# Side chains at the interface of a minibinder and a bacterial transposase domain

The target was a bacterial transposase IS200-like domain-containing protein: MSHSFTKLWIHAIWATKNRQELIDFSIEKTVYDYIHNELIDLDCPARIINGMPDHIHVLFLLNPKKSLSDVIRQAKGGSSHCINGVNLIPEKFAWQTGYAAFAVSESQLDAVYNYIKNQKQHHLKKNGQDEFDDFVKLHGLNTP

The starting design was a 64-residue minibinder: MIEIEGANLSEEEAKELLSFARDLLDVARALARASGAESAPLTAVFESDDGNVGTITVRYRRRR

Predicted starting complex, target first:
């Protein structure tokens, strides 16, 4: 019925509590599937979910009838509940409070998709990390 | 450059926001490389579970 061009592509990032490396590679698909299913139930289909043992990147299409905060809260809460309910992880699992998110333009979708797809490779290659660490040391954390 | 704005962020919430700075800068770098730009700003919204909102702007810039 509705024929709007809803272009609310969202790149969201959130982490495990205290950035503990709890999501090992043997179980990450199960964790990603829990998040995927929560987003499907919210009519906010994910194009890709990937990450590292301590954090998740999600590129999804936000249903314009829902608030971003409610969608992410439900995806985090629902997946956490499922993870603990089947003892997927030996420790009690929790996500860190909060998330970061930004809108992705149509022209940026492929670049964001590929960045998320290659998450493991990006973290194994730390070529730009020295540049970033130097910048943060000089300006980011010591000023306003 | 990293800029953070959030009138109601606690110290812990600000630390959470800063914890994403590396990831966001990496995304900004990927976006700059895909477009061929010398720099790419990226502004992201942070929201705590308590509903406090902030923003973080990172700017990847190639030196010289």
């Amino acid at each position: 019925m509705s024929h709007s061009f809803t272009k609310l592509w969202i790149h969201a990032i959130w982490a495990t509590k205290n950035r503990q490396e709890l999501i090992d590679f043997s179980i990450e698909k199960t964790v990603y599937d829990y998040i995927h299913n929560e987003l499907i139930d919210l009519d906010c289909p994910a194009r890709i979910i990937n990450g590292m043992p301590d954090h998740i990147h999600v590129l999804f299409l936000l249903n314009p009838k829902k608030s971003l905060s409610d969608v992410i809260r439900q995806a985090k809460g629902g997946s956490s509940h499922c993870i603990n309910g089947v003892n997927l992880i030996p420790e009690k699992f929790a996500w860190q409070t909060g998330y970061a998110a930004f809108a992705v333009s149509e022209s940026q979708l492929d670049a964001v998709y590929n960045y998320i797809k290659n998450q493991k490779q990006h973290h194994l290659k730390k070529n730009g990390q020295d540049e970033f660490d130097d910048f943060v040391k000089l300006h980011g954390l010591n000023t306003p | 450059m990293i800029e953070i704005e959030g009138a109601n962020l606690s110290e812990e919430e600000a630390k959470e926001l800063l914890s994403f700075a590396r990831d966001l800068l990496d995304v900004a770098r990927a976006l700059a490389r895909a477009s061929g730009a010398e720099s790419a700003p990226l502004t992201a919204v942070f929201e705590s579970d308590d509903g406090n909102v902030g923003t973080i702007t990172v700017r990847y810039r190639r030196r010289r």

The site centred on a target strand running from G98 to F102, which paired with the binder's second strand through backbone hydrogen bonds. The binder's first helix lay across target I13, F102, Y115 and F132, while target R19 and K76 formed salt bridges with binder D23 and D49, respectively.

All structures here were predicted, and every binding outcome was computed from them rather than measured. Each candidate made one change to the template, meaning the best design so far.

## 1. A21->I

Binder A21, in the first helix, rested against target F132. On the matter of A21->I, predicted binding was essentially unaffected, and the template stayed. The isoleucine found no steady contact and the binder shifted its pose, which suggests that the extra bulk was accommodated without being used.

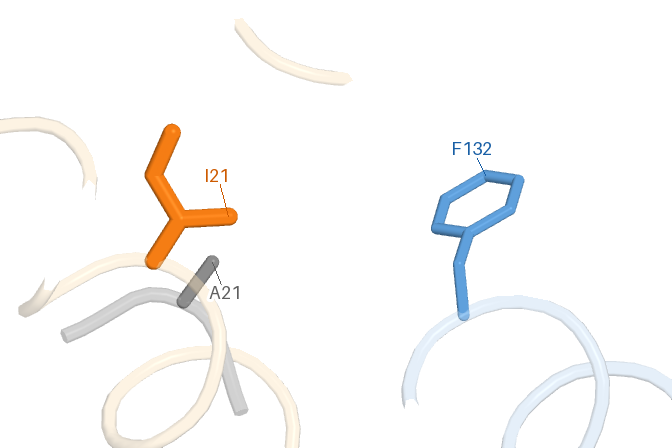
A21->I beside target F132, with the old side chain in gray, the new one in orange and the target in blue. Only one of the repeated predictions is pictured each time, with dashes for its possible hydrogen bonds; the discussion ignores those that don't recur across predictions.

## 2. R61->G

Binder R61, in the third strand, had no lasting contact with the target. The status of R61->G was that computed affinity was roughly retained, so the template stood. Glycine made no contact either, and although binder E16 and F20 picked up target G98, the arginine appeared dispensable for binding.

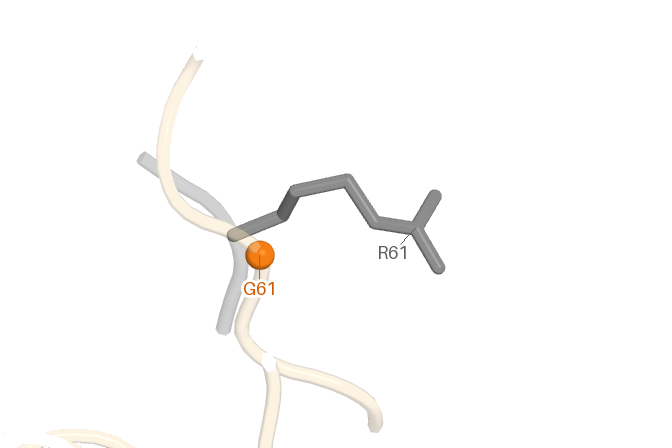
R61->G, with no target residue near enough to be drawn.

## 3. A30->Y

Binder A30, in the first helix, touched target Y115. With A30->Y installed, the design was predicted to be an equivalent binder, and the change was not kept. The ring reached target A111, N114, Y115 and H122, but packing on target H57, Q108 and G98 was lost elsewhere. Gains and losses may have cancelled.

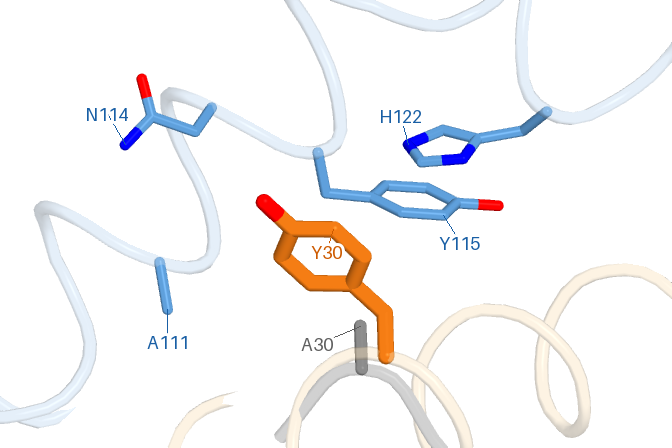
A30->Y with target A111, N114, Y115 and H122.

## 4. L42->D

Binder L42, in the second strand, lay against target F102. Of the two, the template and the L42->D candidate, the better predicted binder was the template, by a wide margin. The candidate could not be placed on the target with confidence. A carboxylate is costly to strip of water, and putting one against an aromatic ring probably disrupted an important hydrophobic patch.

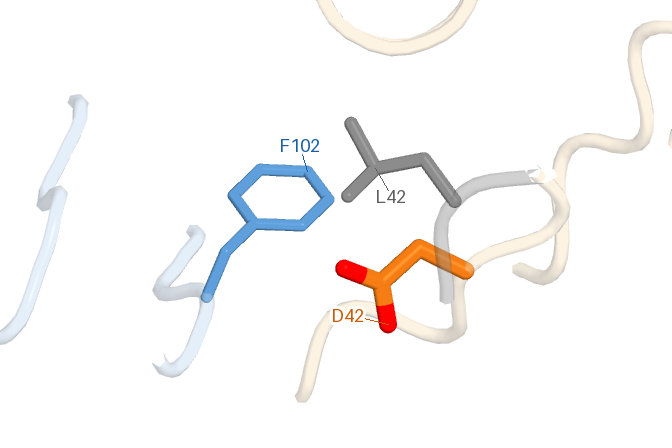
L42->D with target F102.

## 5. D26->I

Binder D26, in the first helix, leaned on target Y115. All told, the D26->I candidate was modelled to bind about as well as the template, which stayed. Isoleucine still touched Y115. Binder D23 traded its salt bridge with target R19 for a hydrogen bond to Y115, so the interface seemed to rearrange without net benefit.

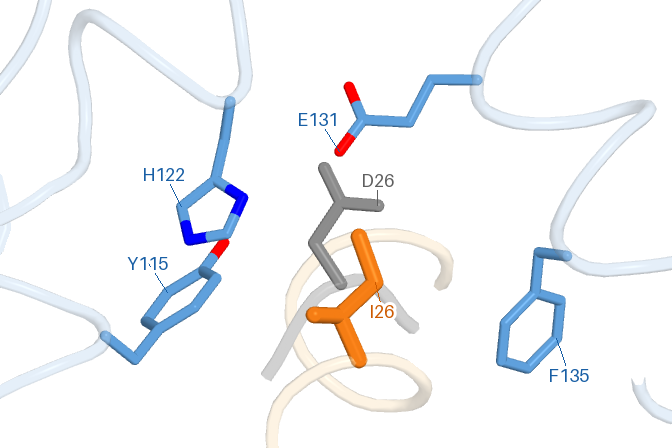
D26->I with target Y115, H122, E131 and F135.

## 6. D26->E

Consider D26->E, which lengthened the same acidic side chain beside target Y115. Expected affinity was neither clearly raised nor lowered, and aspartate remained. Glutamate kept the packing and added a hydrogen bond to Y115, while binder I2 lost target F135. With aspartate, isoleucine and glutamate faring alike, charge appeared to matter little here.

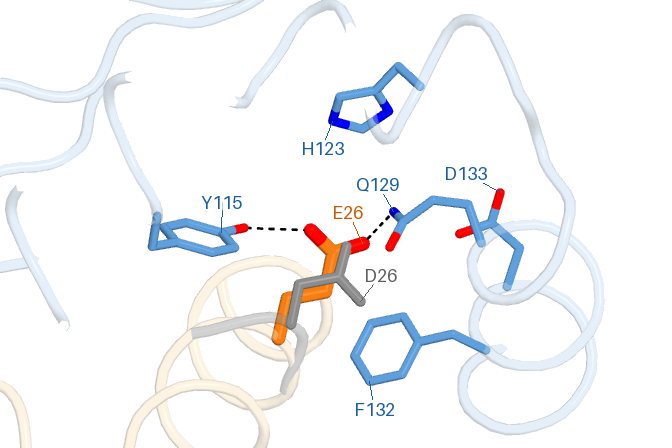
D26->E with target Y115, H123, Q129, F132 and D133.

## 7. V45->M

Binder V45, in the second strand, shared a backbone hydrogen bond with target A101. As for V45->M, predicted binding was about the same, and valine stayed. Methionine preserved that bond and added nothing, as might be expected of a contact made by the main chain.

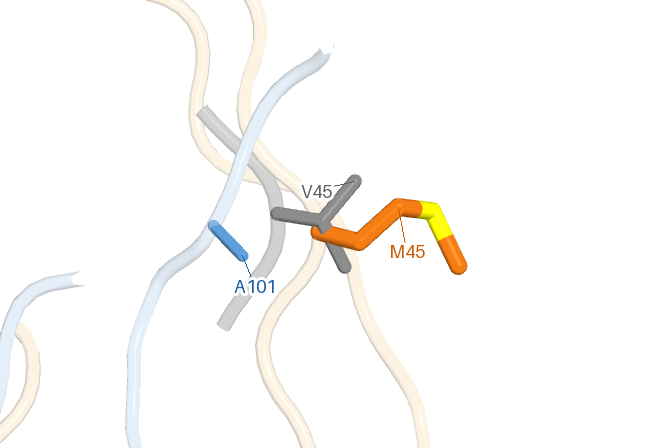
V45->M with target A101.

## 8. F20->L

Binder F20, in the first helix, sat among target I13, W14, Y99 and A100. The verdict on F20->L was improved computed affinity, and this candidate became the template.

Leucine touched target I13, Q96, Y99 and A100. Elsewhere, binder E16 gained a hydrogen bond to the backbone of target T97, and binder D26 gained one to target Y115. A smaller side chain that was still hydrophobic may have let the helix settle more comfortably.

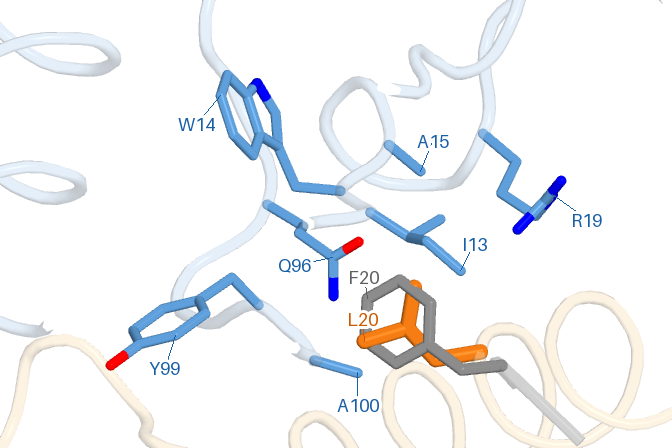
F20->L with target residues including I13, W14, Q96, Y99 and A100.

## 9. D23->I

Binder D23, in the first helix, formed a salt bridge with target R19. With D23->I in place, the design was predicted to be an inferior binder and was set aside. Isoleucine packed against target I13 and H55, but the bridge was gone, as were hydrogen bonds from binder E16 and D49 to target T97. The new packing apparently could not repay these polar losses.

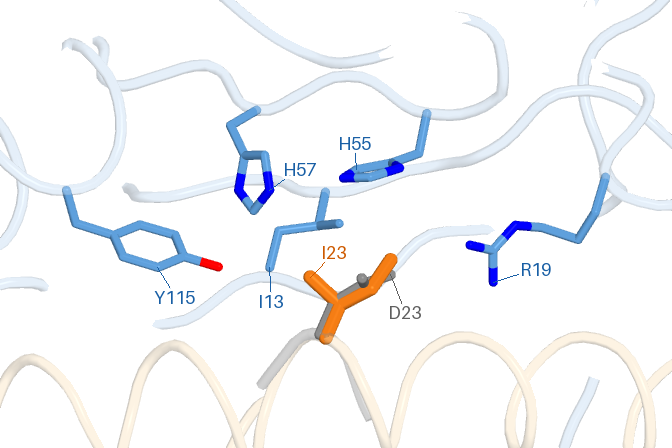
D23->I with target I13, R19, H55, H57 and Y115.

## 10. L31->F

Binder L31, in the first helix, touched target A111 in this template. Between the template and the L31->F candidate, the better modelled binder was the template. Phenylalanine met target F102 and V112 instead of A111. The rigid ring may have fitted less well, though the contacts alone did not explain the loss.

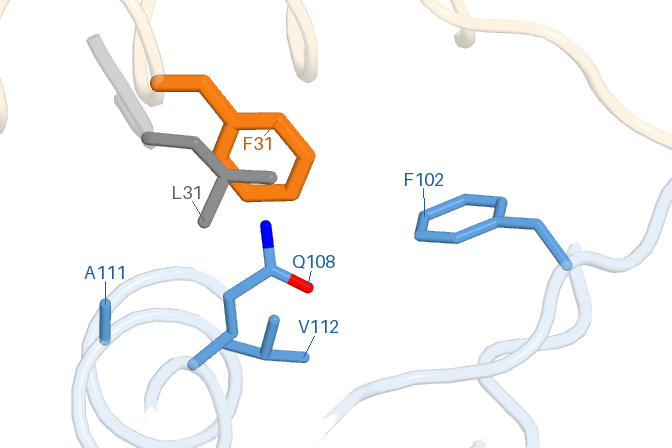
L31->F with target F102, Q108, A111 and V112.

## 11. L20->S

Binder L20 nestled among target I13, Q96, Y99 and A100. Overall, the L20->S candidate was predicted to bind far more weakly, so leucine stayed. Serine only grazed Q96 and A100, and binder D26 lost its hold on target H122. A small polar group probably left the pocket underfilled. Of the residues tried here, the medium-sized hydrophobic one seemed to fit best.

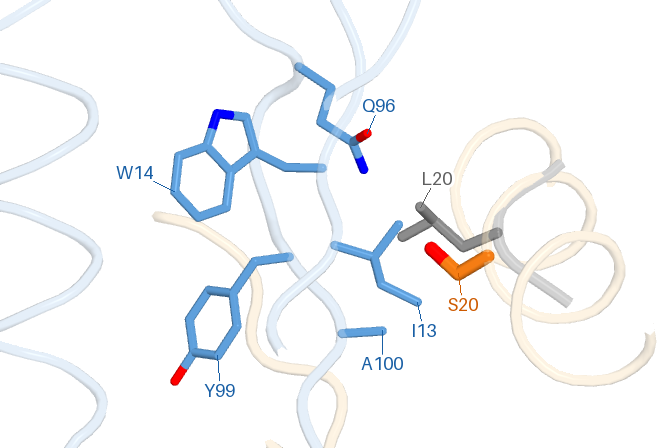
L20->S with target I13, W14, Q96, Y99 and A100.

## 12. E47->V

Consider E47->V, in the second strand. Binder E47 had a salt bridge with target R73, and it engaged target Y99 through packing, backbone pairing and a further hydrogen bond. Relative to the template, predicted affinity was raised, and the change was carried forward.

Valine kept only the backbone pairing and packing with Y99, while binder V45 gained packing on target A101. Branched at its beta carbon, valine favors strand geometry, which may have been worth more than the polar contacts it gave up.

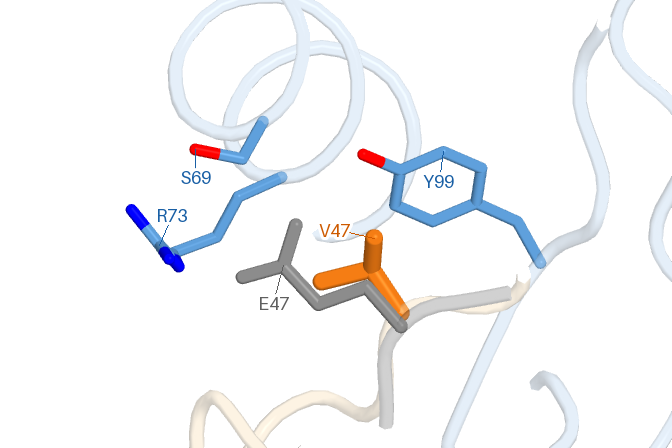
E47->V with target S69, R73 and Y99.

## 13. D49->L

Binder D49, in the loop after the second strand, formed a salt bridge with target K76 and met target T97 through packing and a backbone hydrogen bond. On the matter of D49->L, modelled binding suffered, and aspartate stayed. Leucine held on to T97 but lost the bridge, and binder V45 lost its packing on target A101. Unlike the charge at position 47, this one appeared worth keeping.

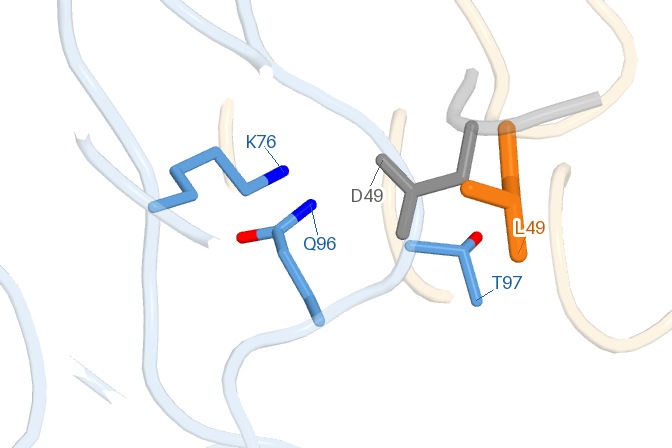
D49->L with target K76, Q96 and T97.

## 14. A44->Y

Binder A44, in the second strand, touched target F102. The status of A44->Y was diminished computed affinity, leaving the template as it was. Tyrosine spread over target I13, A100, A101 and F102, while binder L20 lost target I13 and Y99. The ring probably crowded the leucine, gaining its own contacts at the expense of better ones.

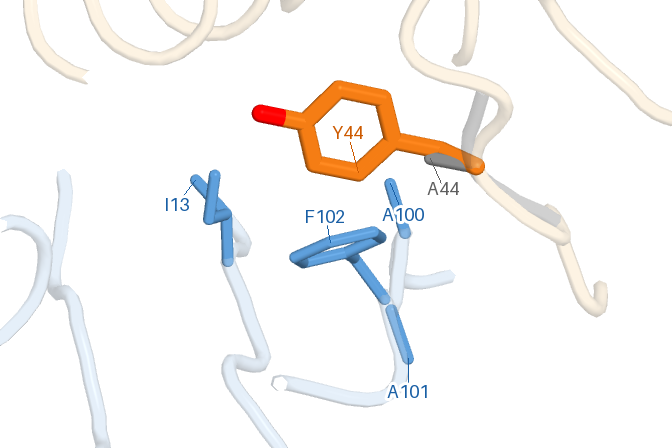
A44->Y with target I13, A100, A101 and F102.

## 15. S19->D

Binder S19, in the first helix, made a hydrogen bond to target R19. With S19->D installed, the design was expected to be a poorer binder, and serine was retained. Aspartate made only a backbone hydrogen bond to R19, with no salt bridge. Its geometry may have been unsuitable, or it may have repelled binder D23 a helical turn away.

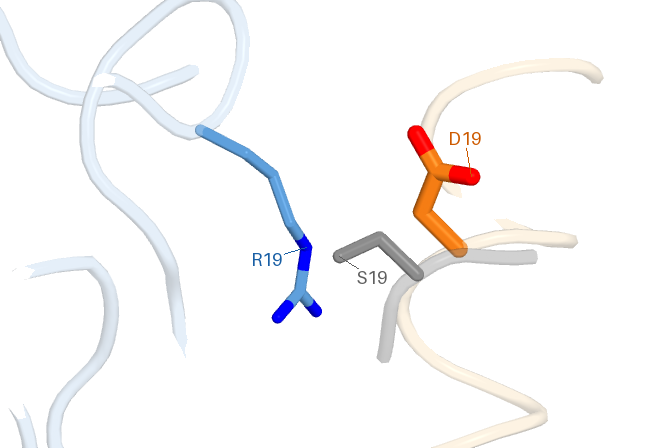
S19->D with target R19.

## 16. D50->A

Binder D50, a loop residue, had no stable contact with the target. Of the template and the D50->A candidate, the better predicted binder was the candidate, which became the new template. Alanine made no contact either, though binder D23 gained a hydrogen bond to target H55. An indirect effect on loop shape or charge was possible, but the local contacts offered no explanation.

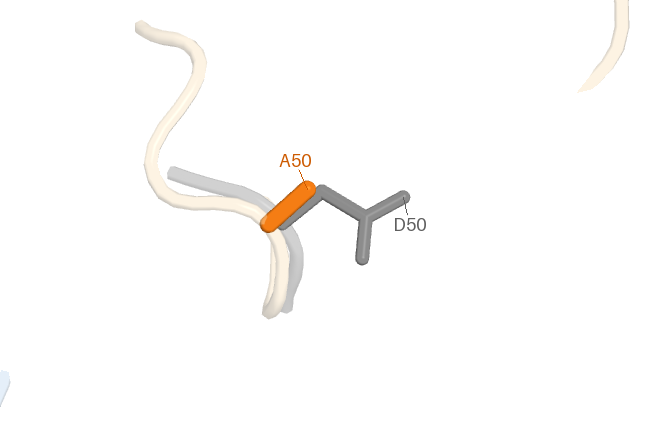
D50->A, with no target residue near enough to be drawn.

## 17. S35->Q

Binder S35, late in the first helix, did not steadily touch the target. All told, the S35->Q candidate was computed to bind much as the template did, and it was not adopted. The longer glutamine also found no partner, suggesting that this position lay outside the working interface.

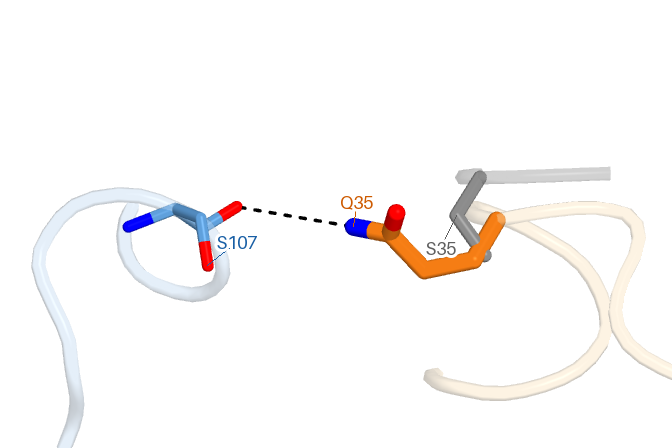
S35->Q with target S107.

## 18. V27->D

Consider V27->D, in the first helix, where binder V27 lay against target H11, F102 and Y115. Relative to the template, predicted affinity was lowered, and valine stayed. Aspartate hydrogen-bonded to H11 and still touched both other rings, but binder S19 lost its bond to target R19, and binder L20 lost target W14 and Y99. The new bond probably could not offset placing a charge among aromatic side chains.

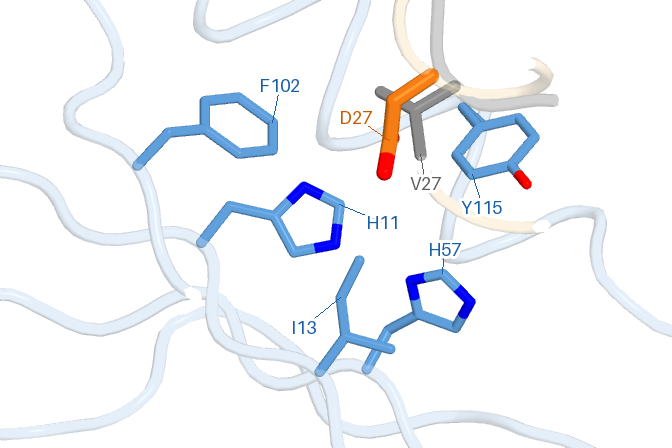
V27->D with target H11, I13, H57, F102 and Y115.

## The resulting design

The best design carried F20->L, E47->V and D50->A: MIEIEGANLSEEEAKELLSLARDLLDVARALARASGAESAPLTAVFVSDAGNVGTITVRYRRRR

It was predicted to bind far better than the starting design, and its interface was modelled with confidence.

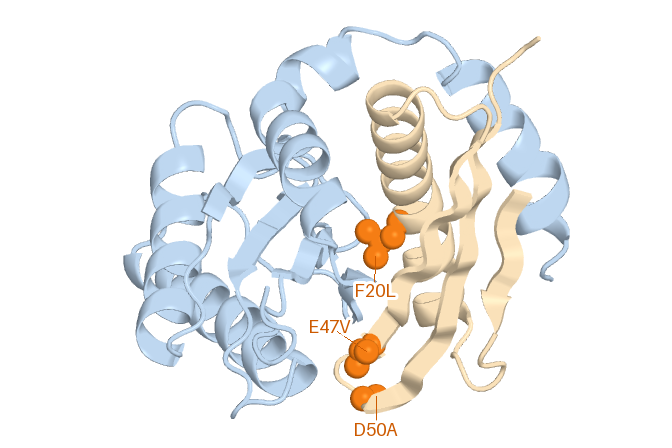
The final complex, with the target in pale blue, the binder in pale orange and the side chains that differ from the start as orange spheres.

## What this target wants from a binder

The predictions favored a closely fitted hydrophobic centre over target I13, A100 and F102. At binder position 20, leucine did better than phenylalanine and far better than serine. Binder V27 and L42 suited the surface around target F102, where aspartate was harmful, especially at 42. Aromatic bulk was also best avoided at binder positions 31 and 44, where leucine and alanine were preferred.

Along the strand, the favored design paired the backbones of binder V45 and V47 with target A101 and Y99, with valine preferred to glutamate at 47. Around this centre, the predictions favored specific polar partners: binder S19 and D23 for target R19, and binder D49 for target K76. Replacing either acid with a hydrophobic residue lowered predicted binding, as did adding an acid at 19.

Alanine was favored over aspartate at binder position 50, for no evident reason, while positions 21, 26, 30, 35, 45 and 61 tolerated the changes tried without benefit. Throughout, the fit and chemistry of a side chain were a better guide to predicted binding than how much of the target it touched.